Target, a bacterial DUF985 domain-containing protein: MTATDVIQALQLAPHPEGGWYREIYRSTDRVQRGSESRSATTAIYYLLEQGQLSRWHVVDADEIWHFYSGAPLELLAYDPESRQLNRHLLHAGTAEARPVGVIPSGVWQAARSLGEYSLVGCTVSPGFEFSGFKFTADLPDHRAHFVGELSQYAALL

Starting design, a 65-residue minibinder: GITEAEYRAIFARYQALAKRVDAMANAGLDGPDNPEYQKLFAEFMEVFKKNRDASRILMLQLEAQ

Co-folded model of the target and the binder:
């Protein structure tokens, strides 16, 4: 099964960041975050082809990646407070890989497929809003991290 | 390259459009048959890509130092 077959079968559209997606759920339940009201949760299908990137970014909500099919997906997680970098290899459950990766709110993340394509689900709680998404290059202190702990992964900027 | 003023303008427009897209989605006005939303989202996608490219140019300047 090719990436094109999956894109067509799941009716995926181009994602503004790169890759292909479709929102499959947006809860009508609302949760409060201080003075802000948000959907309780959103979920998408997300597909990255070889050479496409989910570039270094941060979301203001918890994000859970669920591996569905294709090649392994490399999901990088970097906590700018602790300066701890973790690499998640998402694939069918094996000794070396797990199907689920959790990126807590405020943790920087990036991803790429390690083969022809990877299909995942992404669940965001509280629900995803574009106003809550930033590329790390938009953050005032980002440079120190990319000359330091993230230097080997600067290519995903 | 890109100037700091050009970057700030792109980022500000990105933020403004993002808020409008989110507001329509939260009001249930983000359907494929709503031409106002579809026009807004197309503008947003264009500016989102410009902001992504601007952010990347700034990070390449980091690598050059």
């Amino acid at each position: 099964m090719t990436a094109t077959d999956v894109i067509q079968a799941l009716q995926l559209a181009p994602h503004p960041e790169g890759g292909w997606y479709r929102e499959i759920y947006r809860s009508t339940d609302r949760v409060q975050r201080g003075s802000e009201s948000r959907s309780a949760t959103t979920a998408i299908y997300y597909l990255l082809e070889q050479g496409q990137l989910s570039r270094w970014h941060v979301v203001d909500a918890d994000e859970i990646w669920h591996f569905y099919s294709g090649a392994p997906l490399e999901l990088l997680a970097y906590d700018p407070e602790s300066r701890q970098l973790n690499r998640h290899l998402l694939h069918a459950g094996t000794a070396e890989a797990r199907p689920v990766g959790v990126i807590p709110s405020g943790v920087w993340q990036a991803a790429r497929s390690l083969g022809e394509y990877s299909l995942v689900g992404c669940t965001v709680s509280p629900g995803f809003e574009f106003s809550g998404f930033k590329f790390t290059a938009d953050l005032p202190d980002h440079r120190a991290h990319f000359v330091g702990e993230l230097s080997q992964y600067a290519a995903l900027l | 390259g890109i100037t700091e003023a050009e970057y700030r303008a792109i980022f500000a427009r990105y933020q403004a459009l993002a808020k409008r897209v989110d507001a329509m989605a939260n009001a249930g006005l983000d359907g494929p048959d709503n031409p106002e939303y579809q026009k807004l989202f197309a503008e947003f996608m264009e500016v989102f890509k410009k902001n992504r490219d601007a952010s990347r140019i700034l990070m390449l300047q980091l690598e050059a130092q």

The site centered on the target's Phe130, Phe133 and Phe135, together with Pro16 and Glu17. Around them lay the target's acidic Glu129 and Asp138, basic Arg26, Arg30 and Arg55, and nonpolar Leu157. The binder met this surface with two helices. All structures here were modeled, and every effect on binding is a prediction drawn from them, not a measurement. Below, target residues are identified as such, and all others belong to the binder.

The first variant combined Y7M, N26D and R56K, and its predicted affinity did not depart appreciably from the starting design's. Met7 traded a hydrogen bond to the target's Asp138 for packing against neighboring Ala137. Asp26 formed a salt bridge with the target's Arg30 but put a negative charge near its Glu129, and Lys56 lost contact with the target's Leu157. Gains and losses may have canceled, and the starting design remained the running best.

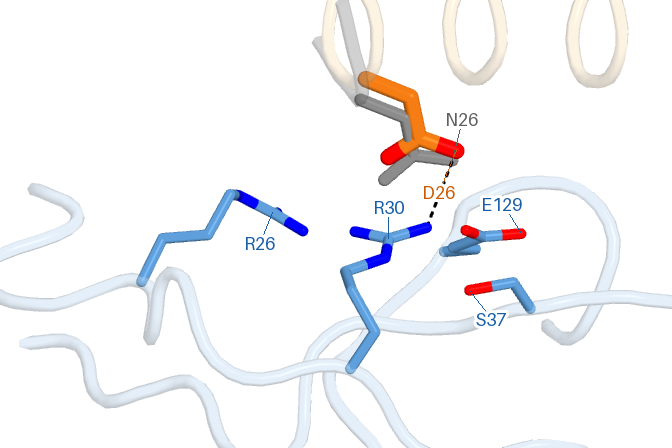
N26D near the target's Arg26, Arg30 and Glu129, with the old side chain gray, the new one orange and target residues blue. Dashes in these pictures mark polar contacts in a single prediction; the text follows the consensus of the predictions, so the two can differ.

Following D22N, M45K and R52H, predicted binding was sharply reduced, and no reliable pose emerged. Asp22, on the first helix, had hydrogen-bonded to the backbone of the target's Phe130 and Ser131. On the second helix, Met45 had rested on the target's Pro16, and Arg52 on its Arg55 and Phe135. Asparagine accepts hydrogen bonds less strongly than aspartate, but no single mutation could be blamed.

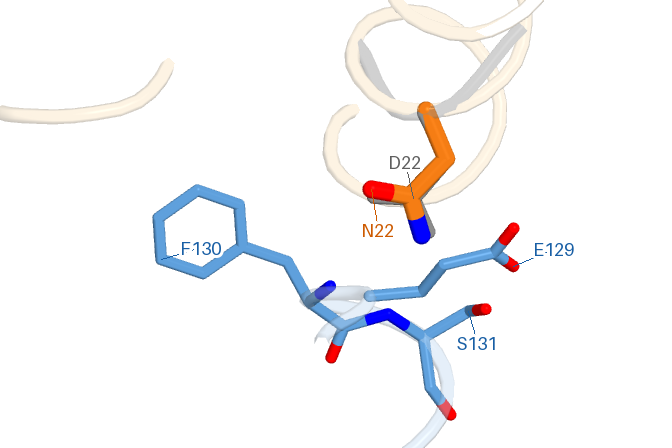
D22N laid onto the earlier pose, beside the target's Glu129, Phe130 and Ser131.

Grafting F41R, N51I and S55T onto the running best greatly loosened its predicted grip and left its placement uncertain. Arginine put a charge where Phe41 had packed on the target's Phe130. Asn51 and Ser55 had both hydrogen-bonded to the target's Asp138, which an isoleucine side chain cannot do. Any of these changes might have contributed.

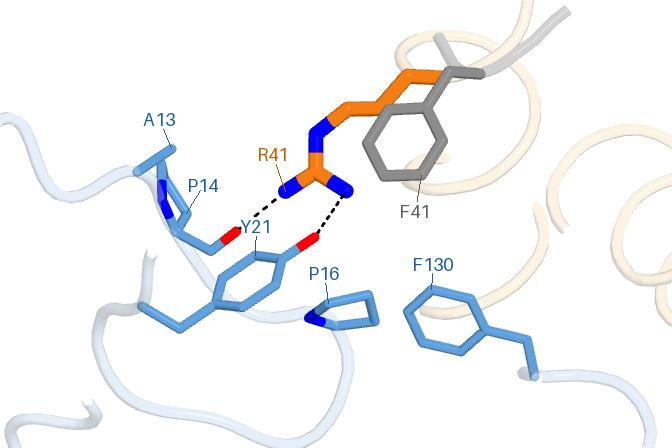
F41R near the target's Pro16, Tyr21 and Phe130.

For R52Y alone, predicted affinity declined from the running best. Tyrosine removed a positive charge beside the target's Arg55, kept the packing on its Arg55 and Phe135, and added hydrogen bonds to its Arg55 and Leu157 backbone. Ser55 lost touch with the target's Ala137, but these mostly favorable contacts did not explain the decline.

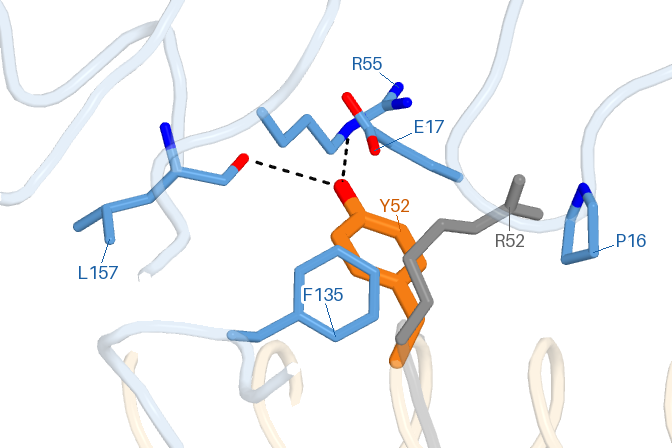
R52Y among the target's Arg55, Phe135 and Leu157.

After Y7R and R56W, modeled binding was reduced. Arg7 made a salt bridge with the target's Asp138, while Trp56 only grazed the target's Leu157, against which Arg56 had packed. The rigid indole may have fitted less well than a flexible chain, although neither mutation was tested separately.

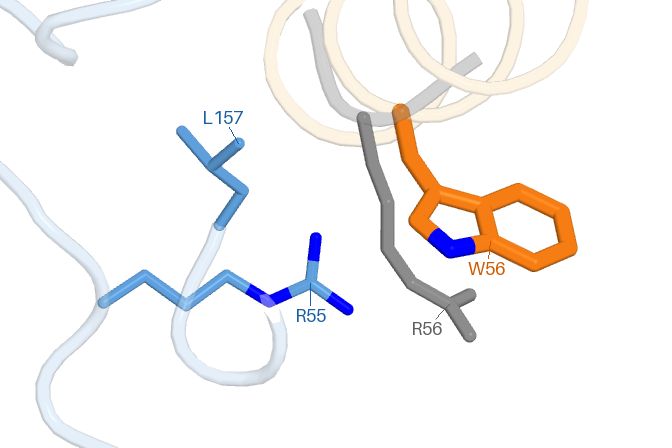
R56W beside the target's Arg55 and Leu157.

Adding F11M and D22Q loosened the predicted grip severely, with no dependable pose. Phe11 had lain against the target's Asp138. Glutamine is longer than Asp22 and uncharged, so it may have been unable to reproduce the bonds to the target's backbone, though F11M could also have mattered.

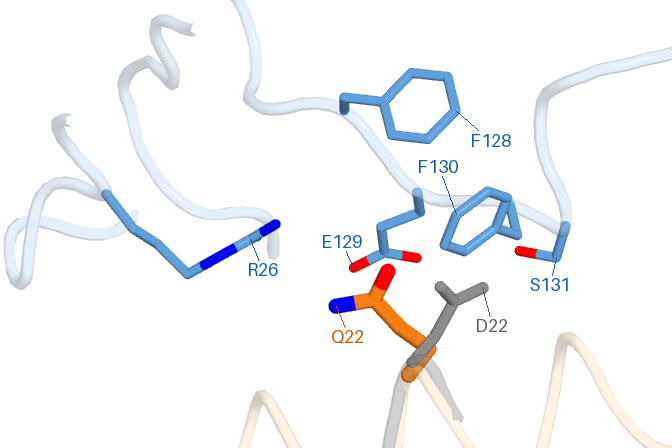
D22Q laid onto the earlier pose, near the target's Glu129, Phe130 and Ser131.

With S55M, predicted affinity fell far below the running best. Methionine still touched the target's Ala137 but gave up the serine's hydrogen bond to its Asp138, and Ala18 lost contact with the target's Ser131. This second-helix position probably suited a small polar side chain, with extra bulk disturbing how the binder sat.

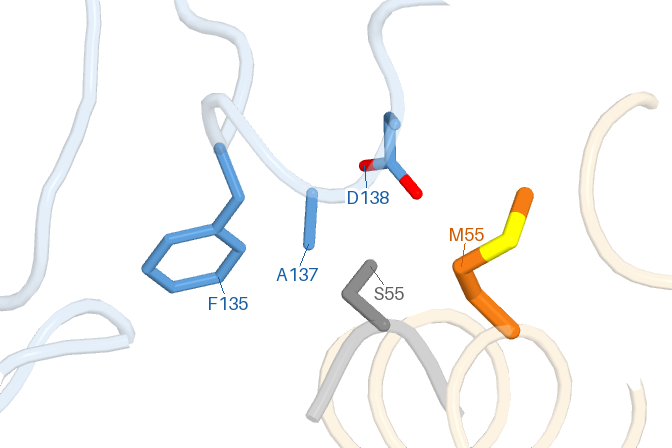
S55M beside the target's Phe135, Ala137 and Asp138.

Following Y14S and D22W, computed binding was greatly reduced, and the binder found no convincing position. Serine was probably too short to replace Tyr14's hydrogen bonds to the backbone of the target's Phe130 and Phe133. Tryptophan put a large ring in place of Asp22's compact acceptor. Asp22 had now been replaced in three much poorer variants, suggesting that it mattered, though other mutations always came along.

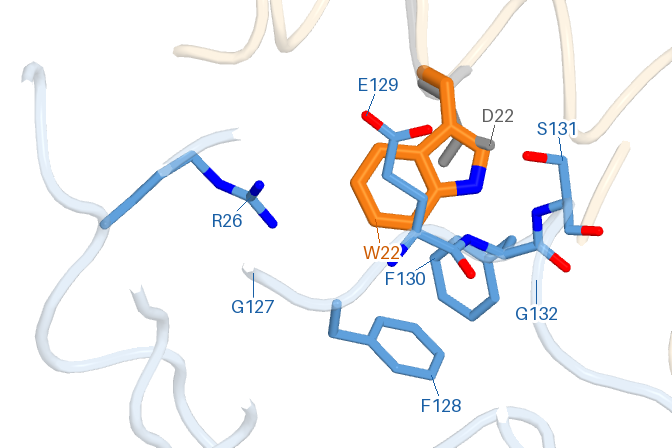
D22W laid onto the earlier pose, near the target's Glu129, Phe130 and Ser131.

Introducing A18H greatly weakened the predicted grip and gave no trustworthy pose. Ala18, on the first helix, had sat directly against the target's Phe130 and Ser131. A methyl group lets a helix approach closely, and there was probably no room for an imidazole ring.

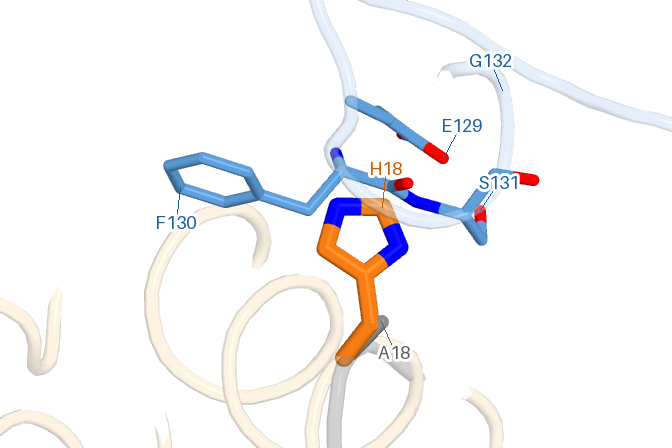
A18H laid onto the earlier pose, beside the target's Phe130 and Ser131.

For F11R, predicted affinity improved on the running best. Phenylalanine had offered only a nonpolar face to the target's Asp138, whereas arginine kept the packing and added a salt bridge. That charge pairing apparently outweighed the loss of Tyr14's hydrogen bond to the target's Phe133 backbone. This variant became the running best.

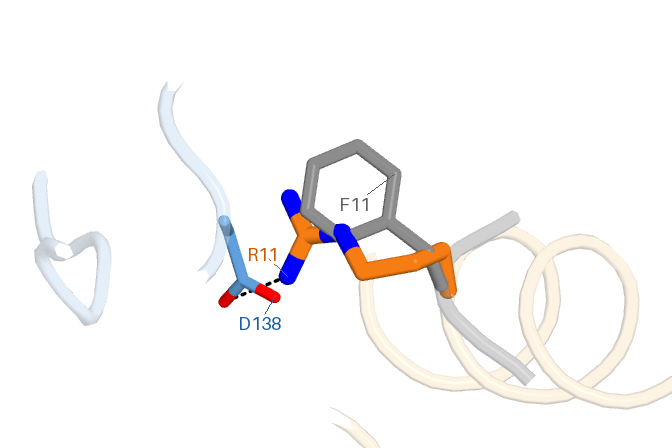
F11R beside the target's Asp138.

After F48H, L62I and E63K, modeled binding was much reduced. Phe48, on the second helix, had packed against the target's Pro16, Glu17, Phe130, Phe133 and Phe135. Histidine gained a hydrogen bond to the target's Pro16 backbone but no longer reached its Phe130. In the binder's tail, Ile62 packed on the target's Arg143 and Lys63 made little contact. A polar ring in a largely nonpolar pocket was the likeliest cause, though it was not isolated.

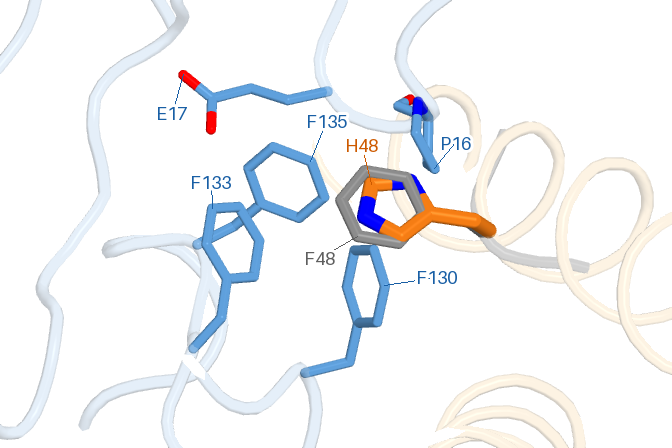
F48H among the target's Pro16, Glu17, Phe130, Phe133 and Phe135.

Grafting F48Y onto the running best loosened its predicted grip drastically, leaving no well-defined pose. The only addition was a hydroxyl, which suggested that the pocket around Phe48 had little tolerance for extra length or polarity.

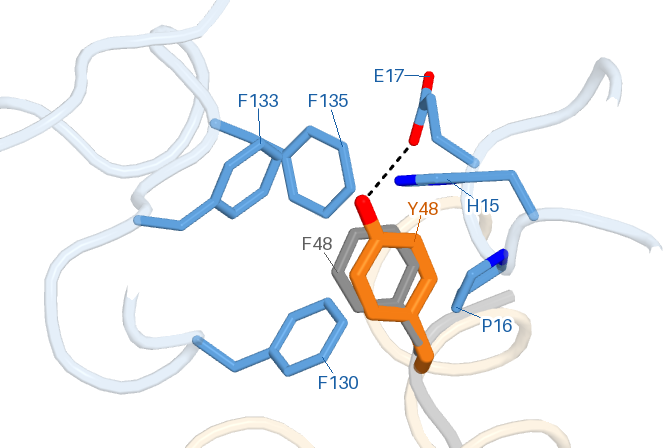
F48Y near the target's Pro16, Phe130, Phe133 and Phe135.

With A25L and M59A, predicted affinity rose above the running best. Leu25, on the first helix, kept alanine's contact with the target's Arg26 and extended to its Phe130. Ala59 still packed on the target's Leu157 despite being smaller. Elsewhere, Tyr14 gained packing on the target's Phe130 and Asn51 on its Phe135. Fuller coverage of these rings plausibly helped, but the credit could not be divided. Both mutations were carried forward.

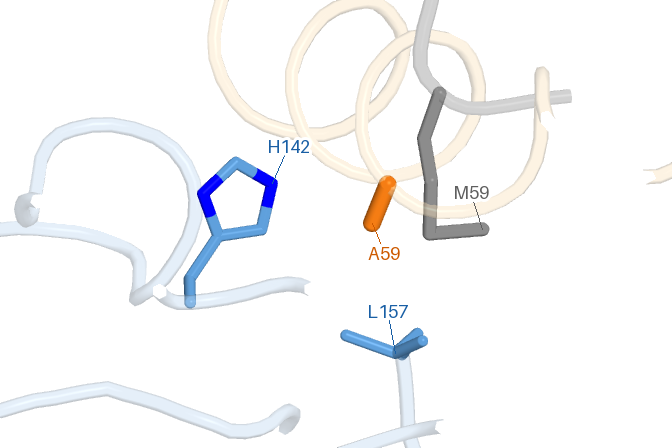
M59A near the target's His142 and Leu157.

Following Y14F, N51Y and L58Y, computed binding was enhanced. Phe14 lost its hydrogen bond to the target's Phe130 backbone and made only faint contact. Asn51 had packed on the target's Phe135, while Tyr51 spread across its Phe133, Phe135 and Asp138 and hydrogen-bonded to Asp138 and the Phe135 backbone. Tyr58 packed on the target's His142, where leucine had touched its Ala137, and made a backbone hydrogen bond to its Arg143. The new tyrosines may have outweighed the loss at position 14, and all three mutations entered the running best.

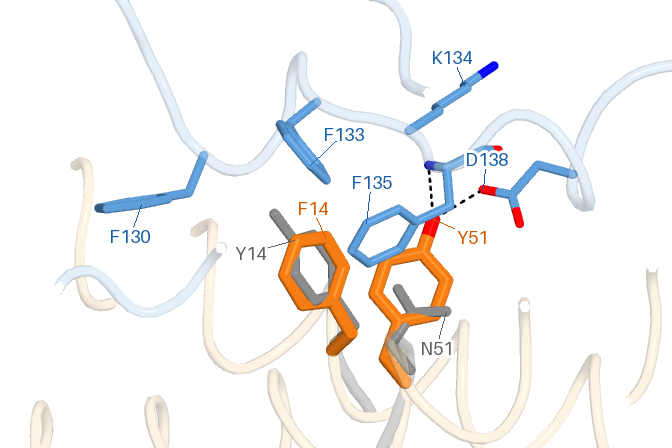
N51Y and Y14F near the target's Phe130, Phe133, Phe135 and Asp138.

Adding F14L left the predicted grip essentially unchanged. Phe14 had only brushed the target's Phe130 and Phe133, and leucine made no lasting contact, so this position seemed to contribute little by then. Phe48 also lost its packing on the target's Phe130 at no evident cost. The running best kept Phe14.

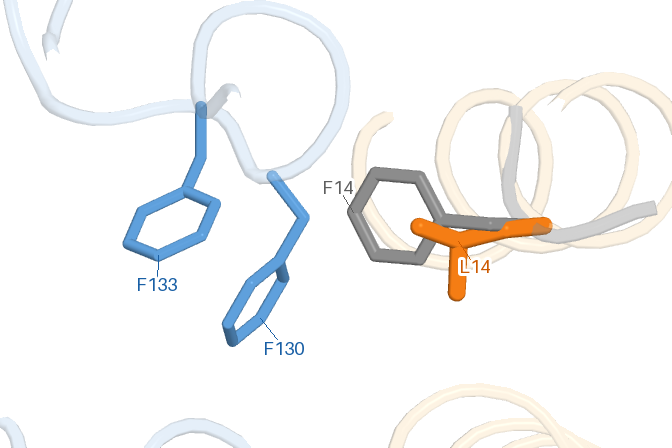
F14L near the target's Phe130 and Phe133.

For F48N, predicted affinity declined steeply from the running best. Asparagine touched the target's Pro16 and hydrogen-bonded to its backbone, but lost Phe48's contacts with the target's Glu17, Phe130, Phe133 and Phe135. The small amide apparently left the pocket unfilled.

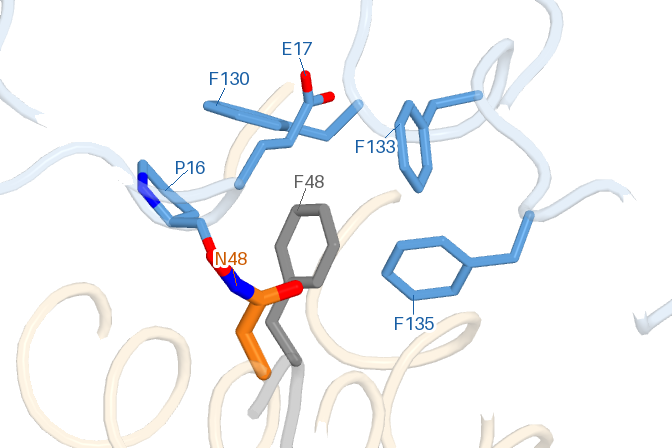
F48N among the target's Pro16, Glu17, Phe130, Phe133 and Phe135.

After Y7I, F48Y and Y51F, modeled binding was greatly reduced. Ile7 and Phe51 both lacked the hydroxyls that had bonded to the target's Asp138, and Phe51 also lost the target's Phe133 contact and Phe135 backbone bond. Tyr48 stayed in the pocket but no longer touched the target's Phe130. Because F48Y alone had already been very damaging, the cost of the other two mutations remained unknown.

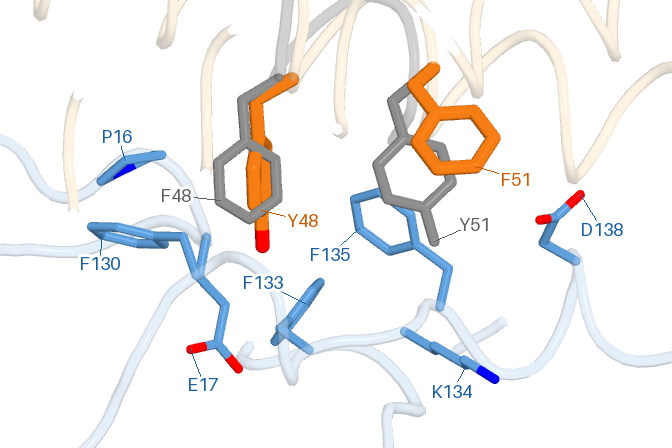
F48Y and Y51F near the target's Pro16, Phe133, Phe135 and Asp138.

The best design overall carried F11R, Y14F, A25L, N51Y, L58Y and M59A. It was predicted to bind far better than the starting design, with a confidently modeled interface.

Final design: GITEAEYRAIRARFQALAKRVDAMLNAGLDGPDNPEYQKLFAEFMEVFKKYRDASRIYALQLEAQ

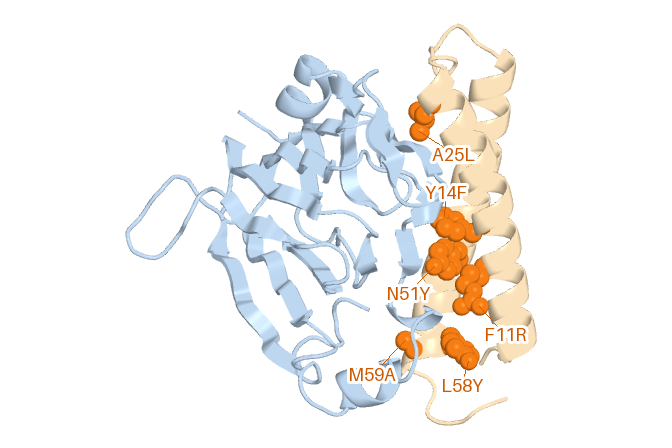
The final complex, with the target pale blue, the binder pale orange and side chains that differ from the start shown as orange spheres.

Against this target, the predictions favored a nonpolar core with Phe48 filling the pocket between the target's Pro16, Phe130, Phe133 and Phe135. Ala18, Val21, Leu25, Phe41 and Phe44 surrounded the target's Phe130, and Asp22 accepted hydrogen bonds from the adjoining target backbone. Near the target's Asp138, they favored a positive charge at position 11, and the best design also placed hydrogen-bonding tyrosines at 7 and 51. Tyr58 against the target's His142 and a small Ala59 against its Leu157 completed the edge, although these, like Leu25 and Tyr51, arrived only in combinations.

The predictions argued against polar replacements at position 48, even tyrosine, against bulk at 18 and 55, and less certainly against replacing Asp22. Nearby like charges were not reason enough to mutate, since Asp22, Arg52 and Arg56 each sat beside one and no variant replacing them improved predicted binding.